# Side-chain requirements at a nanobody interface with a STAS/SEC14 domain

The site considered here, on a STAS/SEC14 domain-containing protein from a Rhodospirillaceae bacterium, posed a problem of mixed chemistry. Aliphatic side chains lay among threonines, a histidine and charged residues of both signs, so a binder had to cover nonpolar surface while leaving polar groups either paired or in water. All structures and binding outcomes described below were computed, and none was measured.

Target sequence: MTERGGAGGLAHGIDRGVTYRIDPDRRLVVVTYIGAVTLDDIRTAQQMARADPAFDPGFAVLMDGLHADFSALSAEDLAKIARATPSARGGRRAIVVDTQLNYGLARMFSSISEAQGQGFPFALFDNLEDALRWLNG

Starting nanobody (VHH): QVQLQESGGGLVQAGGSLRLSCAASGTTVEYRGMGWYRQAPGKQREWVAGILYSDITLYADFVKGRFTISRDNAKNTVFLQMNSLKPEDTAVYYCNRMGPDGRTGLGPWGKGTQVTVSS

The two are predicted to dock like this:
Amino acid sequence: MTERGGAGGLAHGIDRGVTYRIDPDRRLVVVTYIGAVTLDDIRTAQQMARADPAFDPGFAVLMDGLHADFSALSAEDLAKIARATPSARGGRRAIVVDTQLNYGLARMFSSISEAQGQGFPFALFDNLEDALRWLNG
Amino acid sequence: QVQLQESGGGLVQAGGSLRLSCAASGTTVEYRGMGWYRQAPGKQREWVAGILYSDITLYADFVKGRFTISRDNAKNTVFLQMNSLKPEDTAVYYCNRMGPDGRTGLGPWGKGTQVTVSS
Repeated sequence: MTERGGAGGLAHGIDRGVTYRIDPDRRLVVVTYIGAVTLDDIRTAQQMARADPAFDPGFAVLMDGLHADFSALSAEDLAKIARATPSARGGRRAIVVDTQLNYGLARMFSSISEAQGQGFPFALFDNLEDALRWLNG
Repeated sequence: QVQLQESGGGLVQAGGSLRLSCAASGTTVEYRGMGWYRQAPGKQREWVAGILYSDITLYADFVKGRFTISRDNAKNTVFLQMNSLKPEDTAVYYCNRMGPDGRTGLGPWGKGTQVTVSS
């Protein structure tokens, strides 16, 4: 179910899921979410990416959720994800979602980001172009 | 305004091939997940294939390796190469931006392009 790969890795025939690709040349991890996403999906993908020999905690992470529905996630779930993603040595992390469909997530994300300030390792975007630009800046 | 123009359909005998094109404006196909959909008479529109950022491709089970989705970012165009066509592939084919469920098209829908496969 979970796919691994370098450049050119492919998601395989699933209705929903999470896949990742590590691009060492760009120092970038791309995690792609498809369909209705649960906390377990996110945690499993994080665990698998961290175990991948190509993983480097200094790489930037793009979480491409533009084609995912995160409405099942709660504020508590986001807090668990944030605690499991320490930023001490990590690169920038961008989350991309369709904010019209995931309005509740966007509001929860904004509230948590304000409360945690500069210690919060994620930035939220509604398009890949802005996210990629921010990750490179 | 998102505008999508499908082309490349036609009449073909079973076993033949067609290449569909989707010229897009108002969205950037490199960064916006794009899908192909089809609708046969009396049927609901169904997802066929998708292409996401970083060239991640997805296919419905009925494709079984016969179709290939691709894109040309410079032309902002998405393609569907259809090989080994069968009469049951007869439908109007549409492209669209993929929604957050990974299948549903966001609309608006174009006119589509008719694919007719004769035995």

Residues are numbered sequentially along each chain, without an antibody numbering scheme. Each variant was made from, and compared with, the parent, meaning the most favorable design up to that point.

## CDR1 and the helical surface

The first edit, Y31K, replaced binder Tyr31, which rested against the target's helical residues Leu128, Glu129 and Leu132. The modelled interaction became much weaker, and the starting design remained the parent. No reliable binding geometry emerged. Although lysine could in principle pair with Glu129, it was probably a poor substitute for an aromatic ring over the leucines.

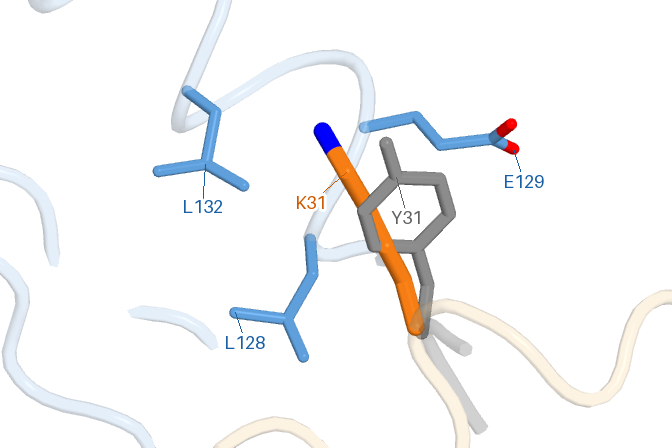
Y31K is overlaid on the parent's pose beside target Leu128, Glu129 and Leu132, with the old side chain gray, the new one orange and target residues blue. Each close-up shows one of several predicted models, with close polar atoms joined by dashes; the description keeps to bonds found in a majority of the models.

Y31W offered the same helical surface a larger aromatic ring. It too was predicted to impair binding severely and was discarded. The nanobody could not be placed with confidence, suggesting that aromatic character was insufficient and that the size or shape of tyrosine mattered.

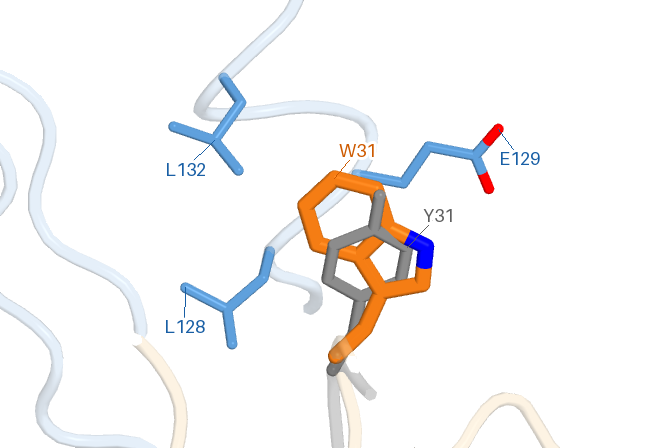
Y31W is shown with target Leu128, Glu129 and Leu132.

## CDR3 and CDR2 at the margins of the contact

In CDR3, G99F added a large side chain to binder Gly99, which only grazed target His67. Predicted binding fell sharply, so glycine stayed. No dependable complex was obtained. With binder Pro100 next to it, this position may have had little room or backbone freedom for a side chain.

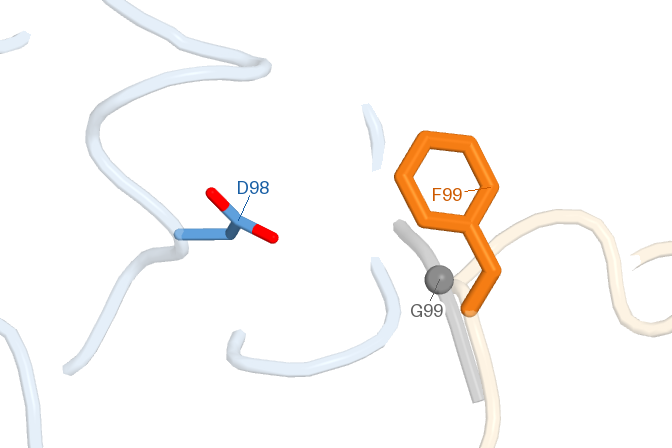
G99F is shown near target Asp98.

The CDR2 edit T57V exchanged a hydroxyl for a methyl group at binder Thr57, which lay in marginal contact with target Leu10 and Ala11. The modelled interaction grew stronger, and this variant became the parent. Val57 made no persistent target contact, and the salt bridge from binder Arg103 to target Asp15 disappeared, so the contacts did not explain the gain.

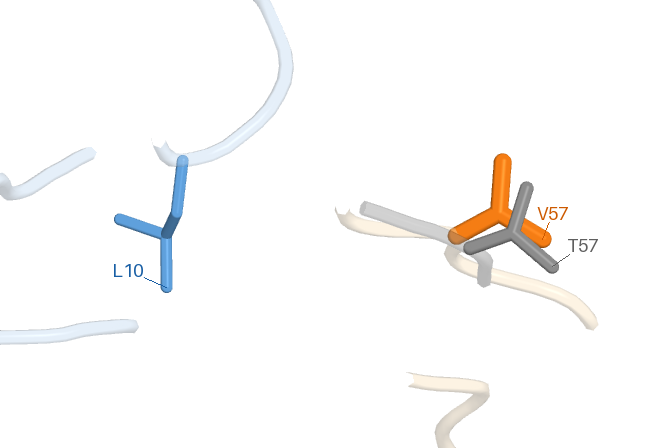
T57V is shown beside target Leu10.

D55Q removed the charge from binder Asp55, which lightly touched target Arg21. The edit was predicted to impair binding and was not kept. Gln55 touched Arg21 just as lightly, while binder Arg103 regained its salt bridge to target Asp15. A negative charge near Arg21 may have been useful even without close pairing.

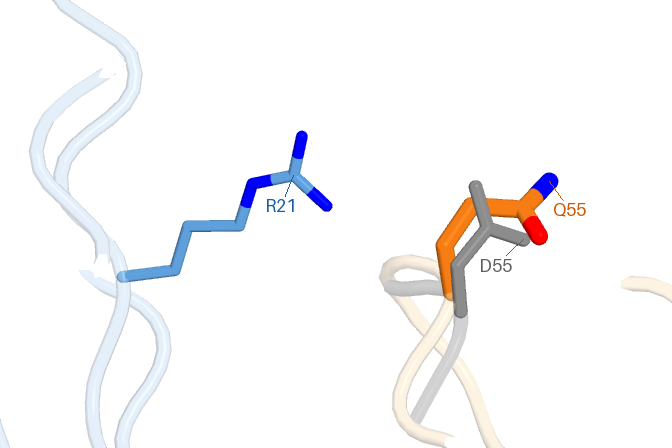
D55Q is shown beside target Arg21.

Next, S54P replaced binder Ser54, whose backbone formed a hydrogen bond to target Arg21. This was predicted to improve binding and was carried forward. Pro54 lay against Arg21 in place of that hydrogen bond, and salt bridges formed from binder Asp55 to target Arg21 and from binder Arg103 to target Asp15. Proline restricts backbone rotation and plausibly held CDR2 in a shape that presented Asp55 to the arginine.

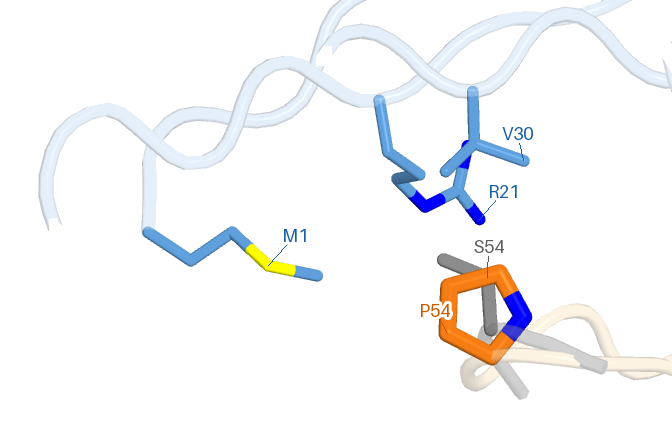
S54P is shown with target Met1, Arg21 and Val30.

## The histidine loop and the aliphatic patch

G33D introduced a carboxylate at binder Gly33, a CDR1 residue hydrogen-bonded through its backbone to target His67. The modelled interaction weakened greatly, and the parent was retained. The variant had no well-defined pose. So close a backbone approach probably left little space for aspartate, and nearby target Asp64 may have repelled it.

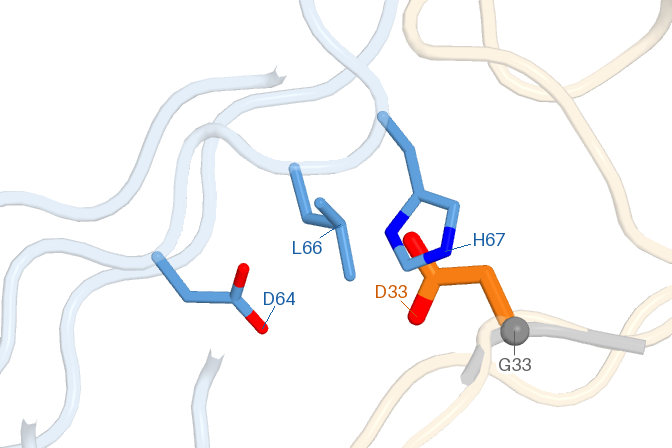
G33D is overlaid on the parent's pose with target Asp64, Leu66 and His67.

Binder Tyr53 packed against an aliphatic patch formed by target Val30, Leu62, Leu128 and Leu132. Its replacement in Y53K was predicted to impair binding heavily and was rejected. No trustworthy arrangement of the chains was found. The likely cost was the loss of ring packing, together with stripping water from a charged amine on a nonpolar surface.

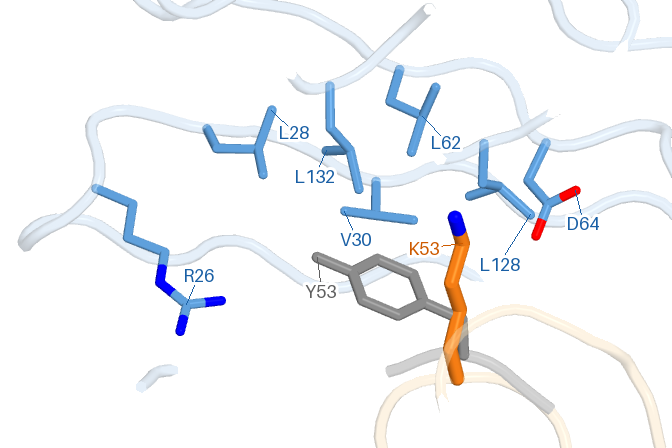
Y53K is overlaid on the parent's pose among target residues including Val30, Leu62, Leu128 and Leu132.

L52N+G99Q placed amides at binder Leu52, which contacted target Ile34 and His67, and at Gly99, on the fringe of His67. The modelled interaction was far weaker, and neither edit was kept. The complex could not be modelled reliably. Lost nonpolar contact at position 52 or crowding at position 99 could have been responsible, but this variant did not separate them.

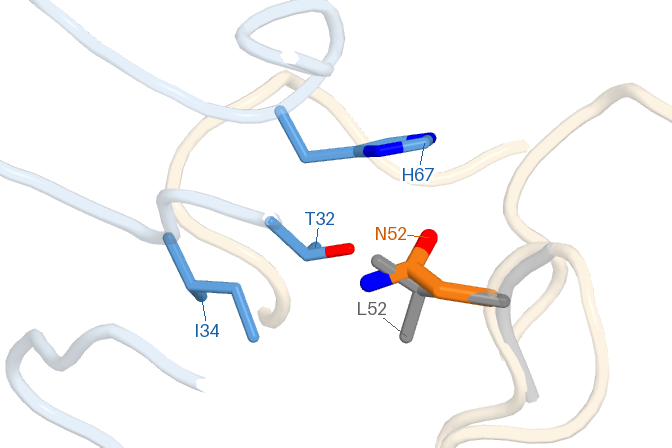
L52N is overlaid on the parent's pose with target Thr32, Ile34 and His67.

L52I changed only the branching of that leucine against target Ile34 and His67. Predicted binding again dropped steeply, leaving Leu52 in place. No convincing pose remained. Isoleucine is similarly hydrophobic but branches closer to the backbone, so the position appeared to depend on shape as well as nonpolar character.

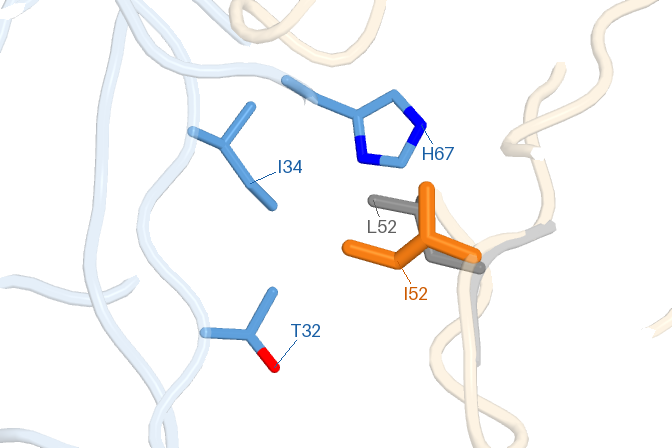
L52I is overlaid on the parent's pose with target Thr32, Ile34 and His67.

Y53R+L58R put arginines at binder Tyr53, on the aliphatic patch, and Leu58, which in this parent covered target Ile14 and Ile34. The pair was predicted to impair binding greatly and was dropped. The binding geometry became uncertain. Both edits brought charge onto nonpolar surface, a plausible cause that agreed with Y53K, although the separate effect of L58R was unknown.

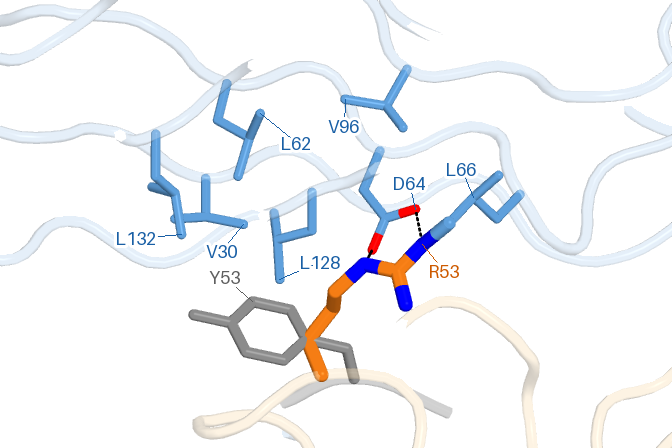
Y53R is shown among target residues including Val30, Leu62, Asp64, Leu128 and Leu132.

## The CDR3 tip and the strand-facing side of CDR2

G99S added a small polar side chain where binder Gly99 skimmed target His67. The modelled interaction became weaker, and the parent stood. Ser99 kept the same faint contact with His67 and gained no new partner. The contacts offered no explanation, though the loop may have preferred the flexibility of glycine ahead of Pro100.

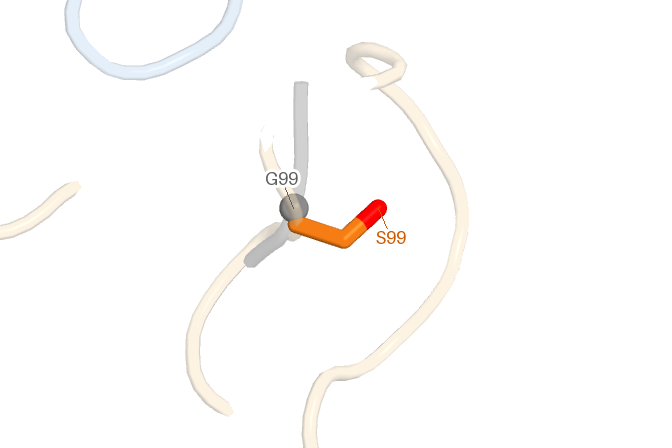
G99S is shown with no target residue near enough to be drawn.

Y53F+D101P removed the hydroxyl from binder Tyr53 on the aliphatic patch and replaced binder Asp101, which loosely bordered target Ile14, Asp15, Gly35 and His67. Together the edits were predicted to improve binding, and both entered the parent. Phe53 preserved the packing against target Val30, Leu62, Leu128 and Leu132, while Pro101 brushed target Gly35, His67 and Asp69. Phenylalanine may have suited the nonpolar patch better, or proline may have steadied CDR3 while removing a negative charge near target aspartates. Neither edit was tested alone.

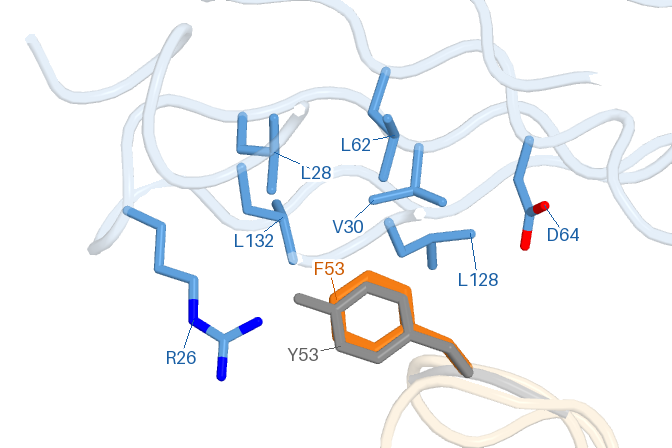
Y53F is shown among target residues including Val30, Leu62, Leu128 and Leu132.

F53R+I56V exchanged the new ring on that patch for arginine and shortened binder Ile56, which lay across target Thr19 and Thr32. The modelled interaction weakened sharply, and the variant was set aside. In a shifted pose, Arg53 formed a hydrogen bond to target Thr32 and a salt bridge to target Asp64, but approached the like charge of target Arg21. Val56 made only slight contact, and packing was lost between binder Pro54 and target Arg21 and between binder Pro100 and target His67. The new polar bonds apparently could not repay the repulsion and lost packing, to which either edit may have contributed.

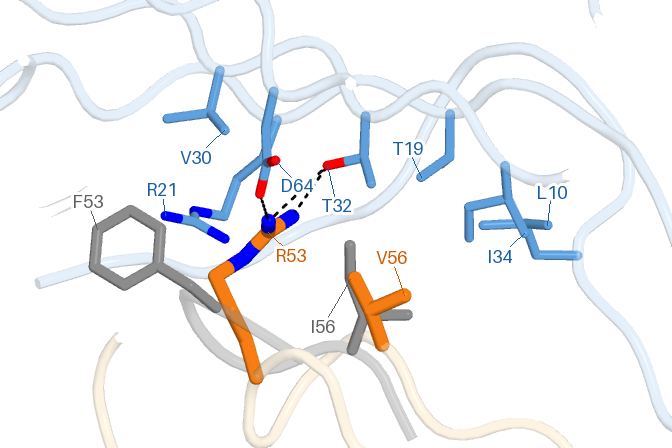
F53R+I56V is shown with target residues including Thr19, Arg21, Thr32 and Asp64.

G99V+P100G altered binder Gly99, at the edge of target His67, and Pro100, which packed against target His67, Ala68, Asp98 and Leu101. The combination was predicted to improve binding and became the parent. Val99 and Gly100 themselves scarcely reached the target, but the pose moved. Binder Glu30 gained a salt bridge to target Arg26, the backbone of binder Met98 hydrogen-bonded to target His67, and binder Pro101 settled against that histidine. Meanwhile, binder Tyr31 left target Leu128, and binder Gly33 lost its hydrogen bond to His67.

Every earlier replacement of Gly99 had retained Pro100 and weakened the modelled interaction. Moving the glycine one position along may have let the loop accommodate valine and rearrange, although the gain could be assigned only to the pair.

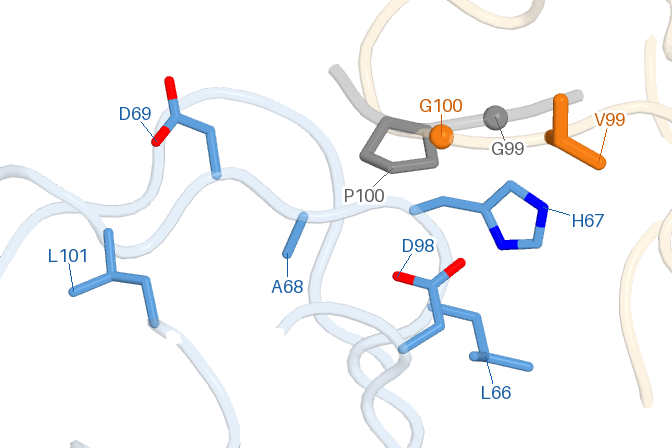
G99V+P100G is shown with target Leu66, His67, Ala68, Asp69, Asp98 and Leu101.

I56T+V57P changed binder Ile56, now in contact with target Thr19, Arg21 and Thr32, and Val57, which had no lasting target partner. The modelled interaction became much weaker, and neither edit was retained. Pro57 formed a backbone hydrogen bond with target Ile14, and binder Pro101 reached target Leu101. However, Thr56 only grazed the former partners of isoleucine, and binder Asp55 lost its salt bridge to target Arg21. These losses on the strands probably outweighed the additions.

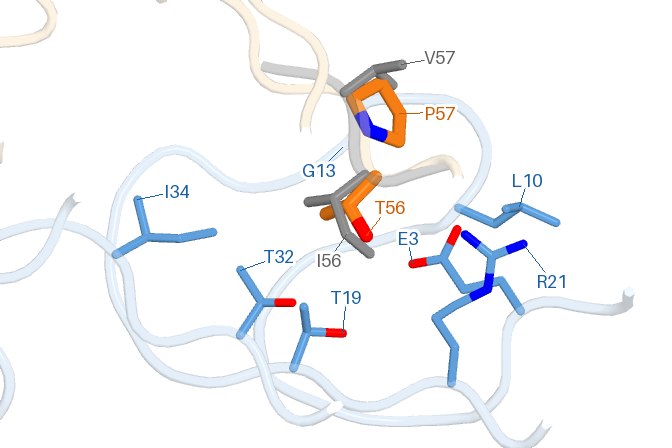
I56T+V57P is shown with target residues including Gly13, Thr19, Arg21, Thr32 and Ile34.

## The interface as a whole

The best design overall carried Y53F+S54P+T57V+G99V+P100G+D101P. Its interface was modelled with confidence, and its predicted binding was far stronger than that of the starting nanobody.

Final sequence: QVQLQESGGGLVQAGGSLRLSCAASGTTVEYRGMGWYRQAPGKQREWVAGILFPDIVLYADFVKGRFTISRDNAKNTVFLQMNSLKPEDTAVYYCNRMVGPGRTGLGPWGKGTQVTVSS

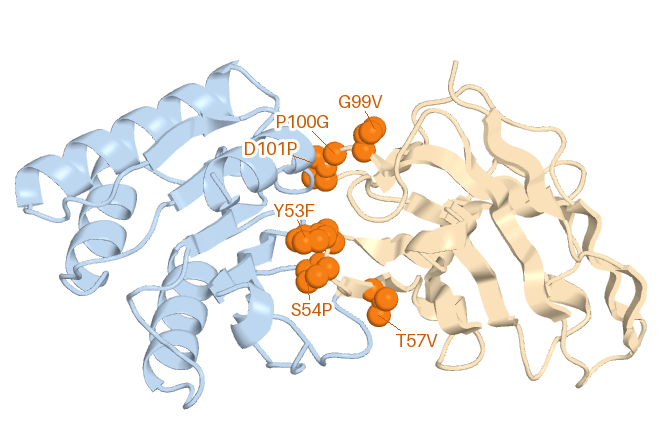
The final complex is shown with the target pale blue, the binder pale orange and the side chains that differ from the start as orange spheres.

The predictions favored a nonpolar core built on CDR2. Binder position 53 called for an uncharged aromatic ring over target Val30, Leu62, Leu128 and Leu132, with no need for a hydroxyl. Binder Leu52 against target His67 and binder Tyr31 against target Glu129 and Leu132 appeared to require their particular shapes. Binder Ile56 on the strands and Leu58 on target Ile34 completed the packing, although both were edited only in combination.

Around this core, the models favored binder Pro54 and an acidic Asp55 facing target Arg21, with valine at position 57. In CDR3 they favored Val99, Gly100 and Pro101 together, with the Met98 backbone and Pro101 engaging target His67. Binder Glu30 paired with target Arg26, and binder Arg103 hydrogen-bonded to the backbone of target Asp15, though its earlier salt bridge had not tracked the outcomes. The predictions argued against positive charge at binder positions 31 and 53, tryptophan at 31, isoleucine at 52, aspartate at 33, neutralizing Asp55, and replacing Gly99 while Pro100 remained.